A phenylalanine in a loop, flanked by aspartates and close to a lysine, was the most distinctive residue of this site on the lipocalin-like domain-containing protein from Fulvivirga. The binder was a helical minibinder of 78 residues.

Target sequence: MKALRYIIAICTITSLMAIMGCDSGGEEAQPNPAVQQVALLVNEGKPWVAQSETSVLKDGFDVSDQFEGFNVTFSEGTFKTENAISSAWPAEGNWQLSGQDINTILRGDGVAMKTRIIGNTLTLTFTAGGPSGGRINSVEGEYQFELISQ

Starting binder: SEELMILFLQKSMLEMLRSMFVMRNNELQKEAKRKQEQGENSSEEAKEANKKERKFLADLERIVDKMIAFVEEQIAAQ

Every structure and effect described here came from a computed prediction of the interface, and none was measured.

The first round changed binder Gln36 to Glu, which, as I read the prediction, made no real difference to binding. Either side chain, on the first helix, only grazed target Phe61. The pose shifted and binder Met23 left target Asn137 and Val139, but with no net gain the parent sequence stayed as it was.

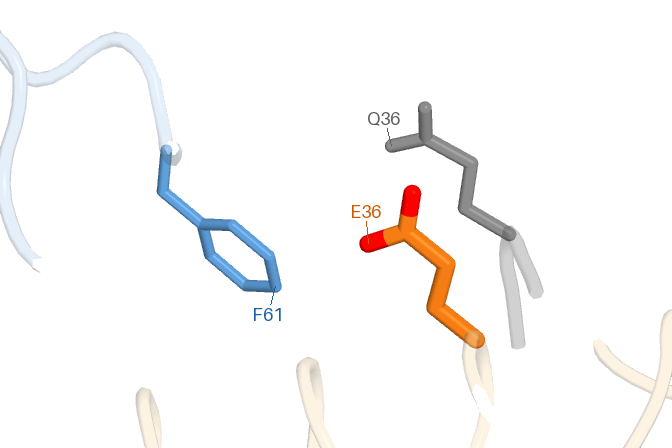
Gln36 to Glu beside target Phe61, with the old side chain gray, the new one orange and the target's residues blue. Only one of the repeated predictions is pictured each time, with dashes for its possible hydrogen bonds; the discussion ignores those that don't recur across predictions.

The second round changed Arg54 to Glu and Lys55 to Ala on the second helix, and the binder was predicted to be far looser than the parent sequence. Arg54 had brushed target Phe61, Val63 and Gln66, while Lys55 had formed a salt bridge with target Glu68. The variant could not be placed reliably. Removing two positive charges and adding a negative one probably suited this acidic surface poorly.

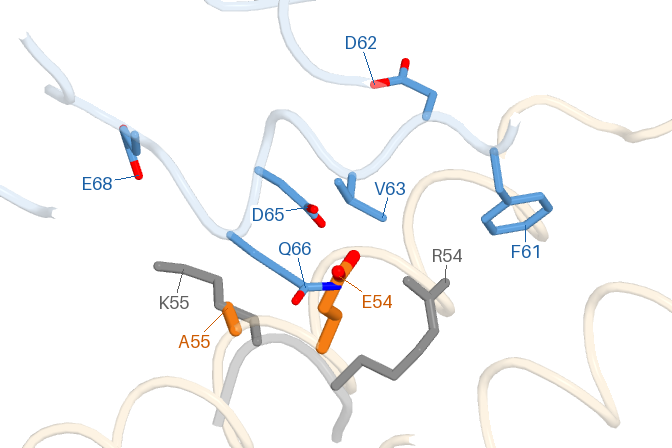
Arg54 to Glu and Lys55 to Ala, laid onto the earlier pose near target Phe61, Val63, Gln66 and Glu68.

For Lys55 to Leu with Glu61 to Tyr, computed affinity was lower than that of the parent sequence, and no dependable pose emerged. Leucine could not keep the salt bridge to target Glu68, and tyrosine replaced a carboxylate that had hydrogen-bonded to target Ser86 and Ser87. Either loss could have been responsible.

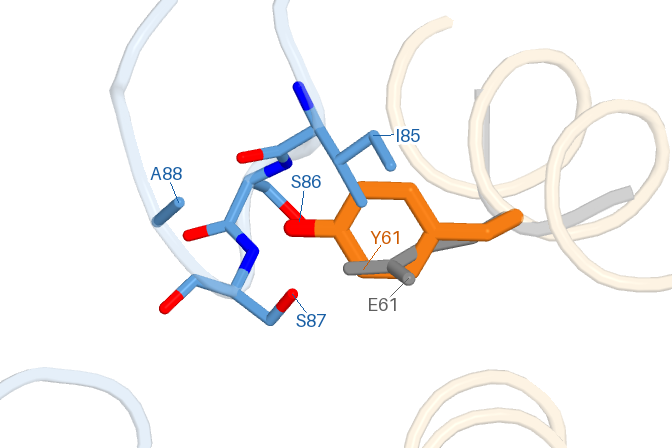
Glu61 to Tyr, laid onto the earlier pose beside target Ile85, Ser86, Ser87 and Ala88.

With Asn26 to Asp and Glu73 to Ala, the modelled binder appeared to hold the target far more tightly. On the first helix, Asp26 kept the packing against target Val139 and added a salt bridge to target Lys58, whereas position 73 made no lasting contact in either form. The pose shifted, pairing binder Lys51 with target Asp65, although binder Arg18 came near the like-charged target Arg135 and binder Met23 lost its packing. The bridge to Lys58 seemed the likeliest cause, but the edits were not separated. Both entered the parent sequence.

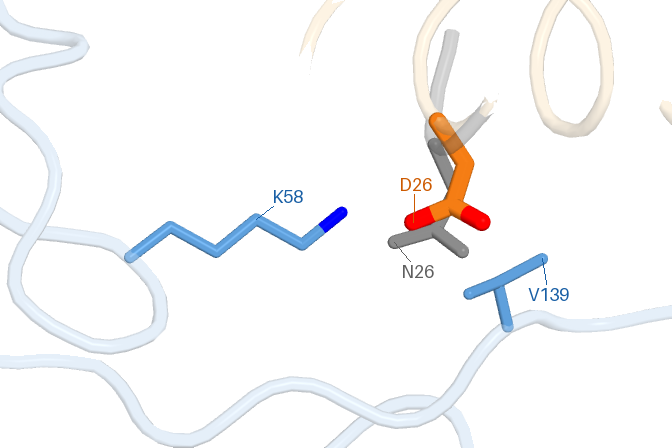
Asn26 to Asp with target Lys58 and Val139.

Swapped into this new parent sequence, Ala58 to Asn severely impaired predicted binding. The alanine, on the second helix, had rested against target Gln66, and the variant had no trustworthy pose. I suspected that a larger, polar side chain fitted badly where the helix approached the target so closely.

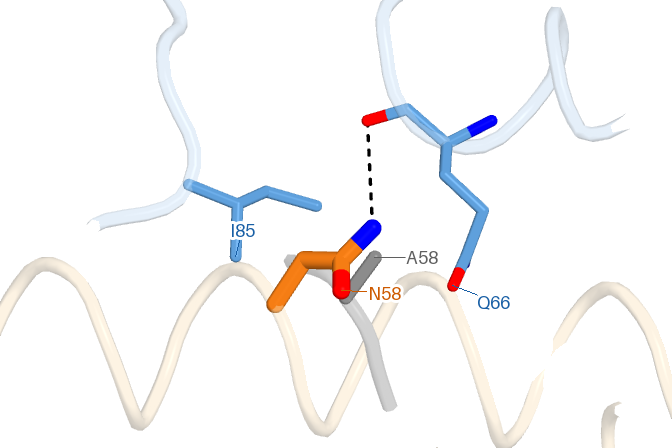
Ala58 to Asn with target Gln66 and Ile85.

The next edit, Lys55 to Ile, was expected to weaken the complex greatly, and it left the binder's placement uncertain. This time the lysine had been changed alone, which pointed to its salt bridge with target Glu68. A branched hydrocarbon offered neither the reach nor the charge to replace it.

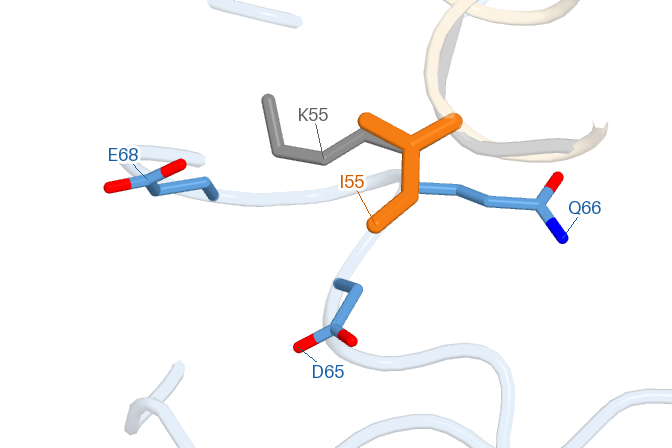
Lys55 to Ile, laid onto the earlier pose near target Asp65, Gln66 and Glu68.

Changing binder Asp26 to Gln and binder Asp65 to Thr amounted, in my reading, to a loss in predicted binding. Gln26 still lay against target Val139 but gave target Lys58 a neutral hydrogen bond in place of a salt bridge. The binder's Asp65 had hydrogen-bonded to both backbone and side chain of target Ser86, which threonine scarcely reached. In the shifted pose binder Glu61 picked up bonds to that serine, apparently too little to compensate.

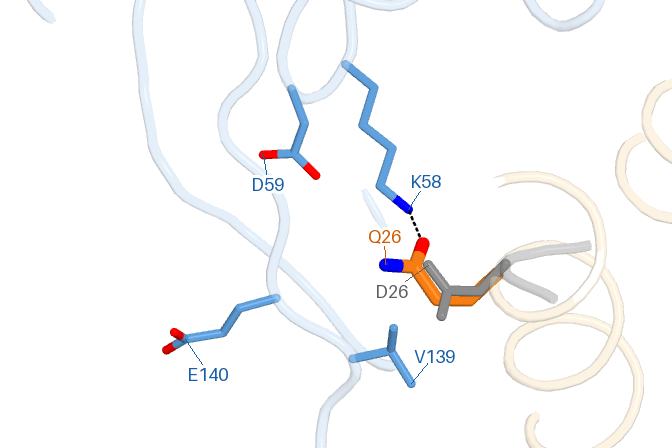
Asp26 to Gln with target Lys58, Asp59, Val139 and Glu140.

The round combining Lys33 to Ala with Ala58 to Gly gave a binder predicted to be much looser than the parent sequence, with no convincing pose. Lys33 had lain against target Phe61 and bonded to the backbone of target Asp59, both probably beyond alanine's reach. Glycine removed the methyl group touching target Gln66 and may also have destabilized the helix. I could not apportion the damage.

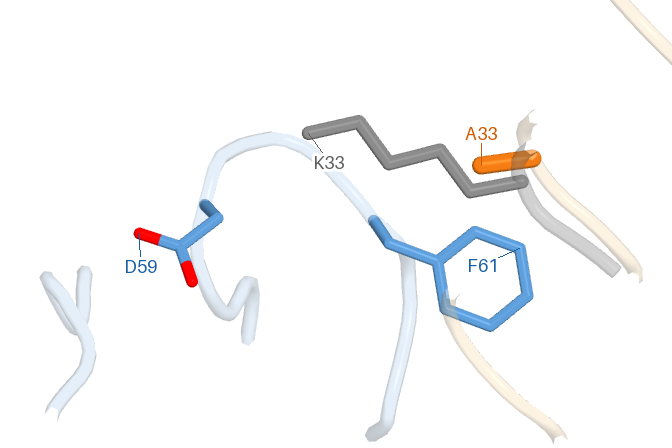
Lys33 to Ala with target Asp59 and Phe61.

For Glu61 to Leu with Arg62 to Met, computed affinity fell far below that of the parent sequence. Both original residues had packed against target Ile85, and Arg62 had also hydrogen-bonded to the target backbone at Gln66, Asn83 and Ala84. The variant's pose was unresolved, but methionine had no side-chain donors to rebuild that network, a plausible source of the loss.

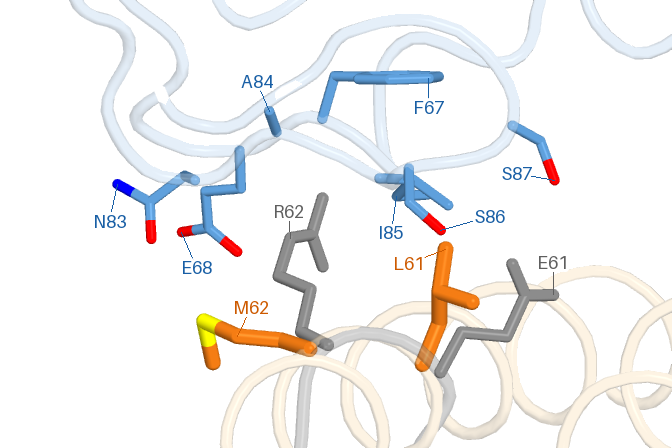
Glu61 to Leu and Arg62 to Met, laid onto the earlier pose near target Asn83, Ala84, Ile85 and Ser86.

With Met23 to Ser and Glu61 to Val, the binder appeared in the prediction to bind far less tightly, and again it found no reliable position. Met23 had only skimmed target Val139, so my suspicion fell on Glu61, beside target Ile85. Valine is poor in helices and could offer the neighboring serines no side-chain hydrogen bond, though this edit was never tested alone.

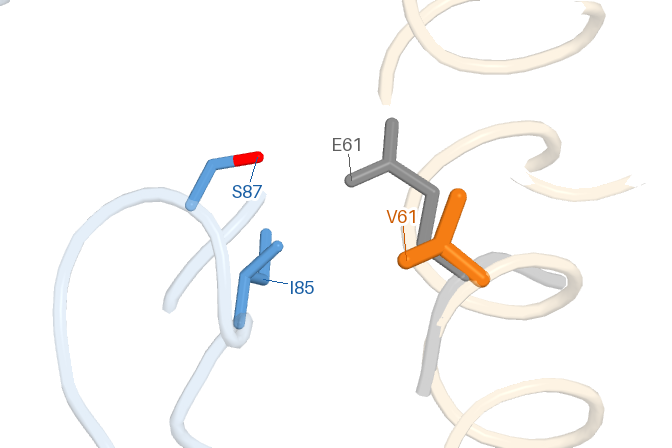
Glu61 to Val, laid onto the earlier pose beside target Ile85 and Ser87.

Introduced together into the parent sequence, Val22 to Ile and Gln29 to Phe improved predicted binding. Ile22 packed against target Val139 as valine had. Phe29 gave up glutamine's hydrogen bond to the backbone of target Lys58 but lay against Lys58, Phe61 and Val63, a largely nonpolar patch that plausibly suited a ring. As the pose shifted, binder Lys33 gained a salt bridge to target Asp59, while binder Lys51 lost its bridge to target Asp65. Both edits were carried forward.

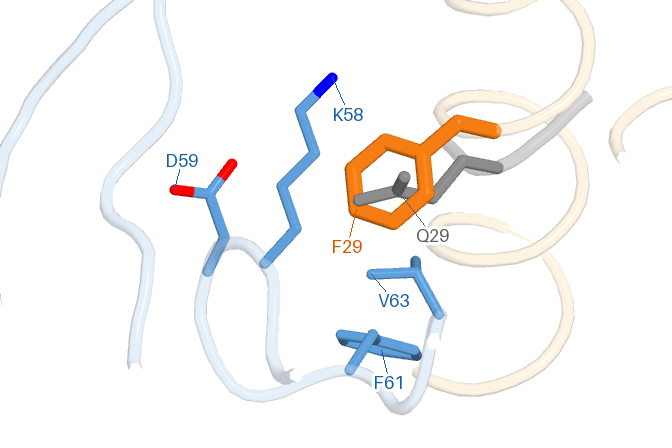
Gln29 to Phe among target Lys58, Asp59, Phe61 and Val63.

Ile22 to Thr with Lys51 to Gln was expected to weaken the complex. Thr22 still met target Val139 and added Ser138, and position 51 had only a glancing contact with target Asp65 before and after, so the local contacts explained little. Farther away, binder Glu61 lost its packing against target Ile85 and its bonds to Ser86, which may have mattered more.

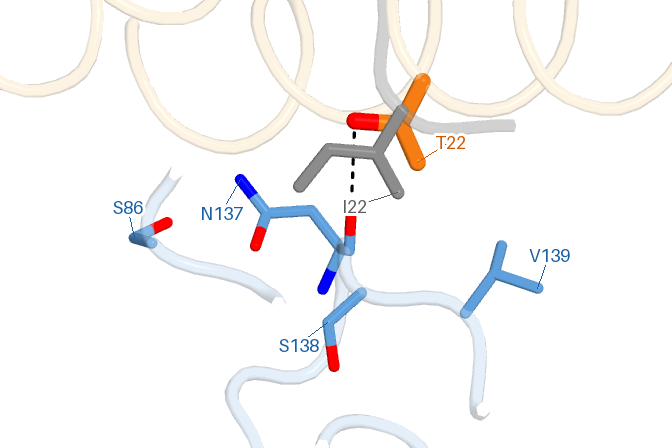
Ile22 to Thr with target Ser86, Asn137, Ser138 and Val139.

Phe29 to His was, as I saw it, a large gain for predicted binding. Histidine kept a ring against target Lys58 and Phe61, let go of Val63 and added a hydrogen bond to target Asp59. A ring that could both pack and donate a bond seemed the better match for this mixed patch. Elsewhere, binder Ile22 reached target Ser87 and binder Lys51 engaged target Asp65 and the backbone of Asp62, although the salt bridges from binder Asp26 and Lys33 disappeared. His29 joined the parent sequence.

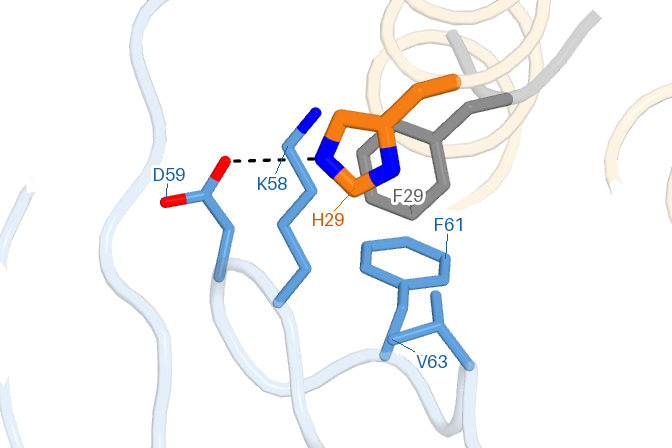
Phe29 to His among target Lys58, Asp59, Phe61 and Val63.

The round changing Lys33 to Arg and Lys51 to Arg left the modelled binder likely looser than the parent sequence. Arg33 traded packing against target Phe61 for a salt bridge with Asp59. Arg51 kept the bridge to target Asp65 but lost the bond to the backbone of target Asp62. Since charge was preserved, side-chain shape presumably counted at one or both positions.

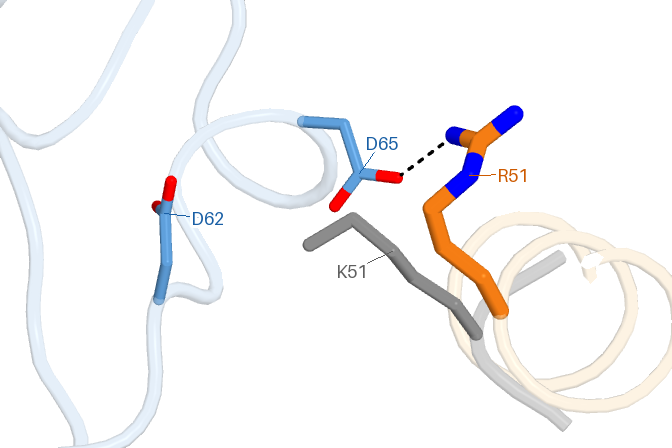
Lys51 to Arg with target Asp62 and Asp65.

For Ile22 to Val with Asp26 to Asn, both returns to starting residues, predicted affinity was lower than that of the parent sequence. Val22 still touched target Ser87. Asn26 left target Val139 and hydrogen-bonded to target Lys58 and the backbone of Gly129, while binder Lys30 and Lys51 lost their bonds to the target backbone at Ser138 and Asp62. This fitted a preference for negative charge at position 26, though the smaller valine may have contributed.

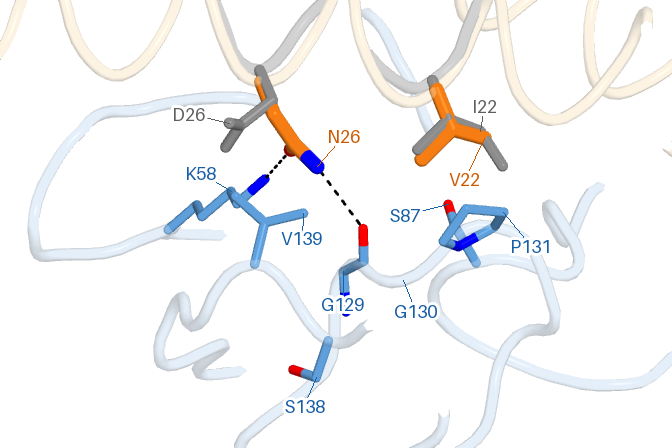
Asp26 to Asn and Ile22 to Val with target Lys58, Ser87, Gly129 and Val139.

With His29 to Asp, the computed complex appeared far less tight. Aspartate hardly reached target Lys58 and Val63, and both the packing against Phe61 and the bond to Asp59 were gone. Losing the ring while placing a negative charge near target Asp59 was the probable cause.

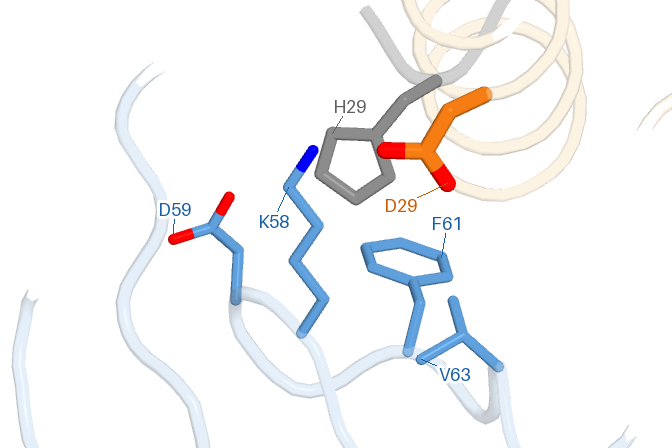
His29 to Asp among target Lys58, Asp59, Phe61 and Val63.

The best design was therefore the parent sequence carrying Val22 to Ile, Asn26 to Asp, Gln29 to His and Glu73 to Ala. It was predicted to bind far better than the starting binder, with a confidently modelled interface.

Final binder: SEELMILFLQKSMLEMLRSMFIMRNDELHKEAKRKQEQGENSSEEAKEANKKERKFLADLERIVDKMIAFVEAQIAAQ

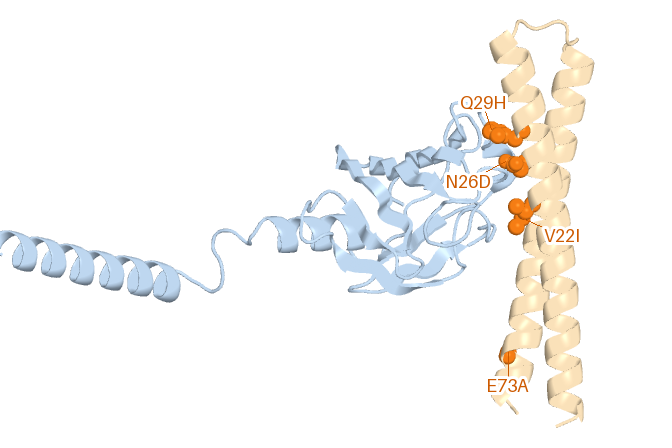
The final complex, with the target pale blue, the binder pale orange and side chains that differ from the start as orange spheres.

On the binder's first helix, the predictions favored a ring at position 29 against target Lys58 and Phe61, best of all a histidine that could also bond to Asp59. They leaned toward aspartate at 26, isoleucine at 22 and lysine at 33, although that evidence came from paired edits.

On the second helix, they most clearly favored lysine at 55 facing target Glu68 and a small alanine at 58 against target Gln66. Paired edits also supported binder Lys51 near target Asp62 and Asp65, binder Arg62 bonding to the target backbone, and carboxylates at binder positions 61 and 65 for the loop holding target Ser86 and Ser87. They argued against an acid at 29, replacing the alanine at 58, swapping both Lys33 and Lys51 for arginine, and exchanging the second helix's charged contacts for hydrophobic side chains.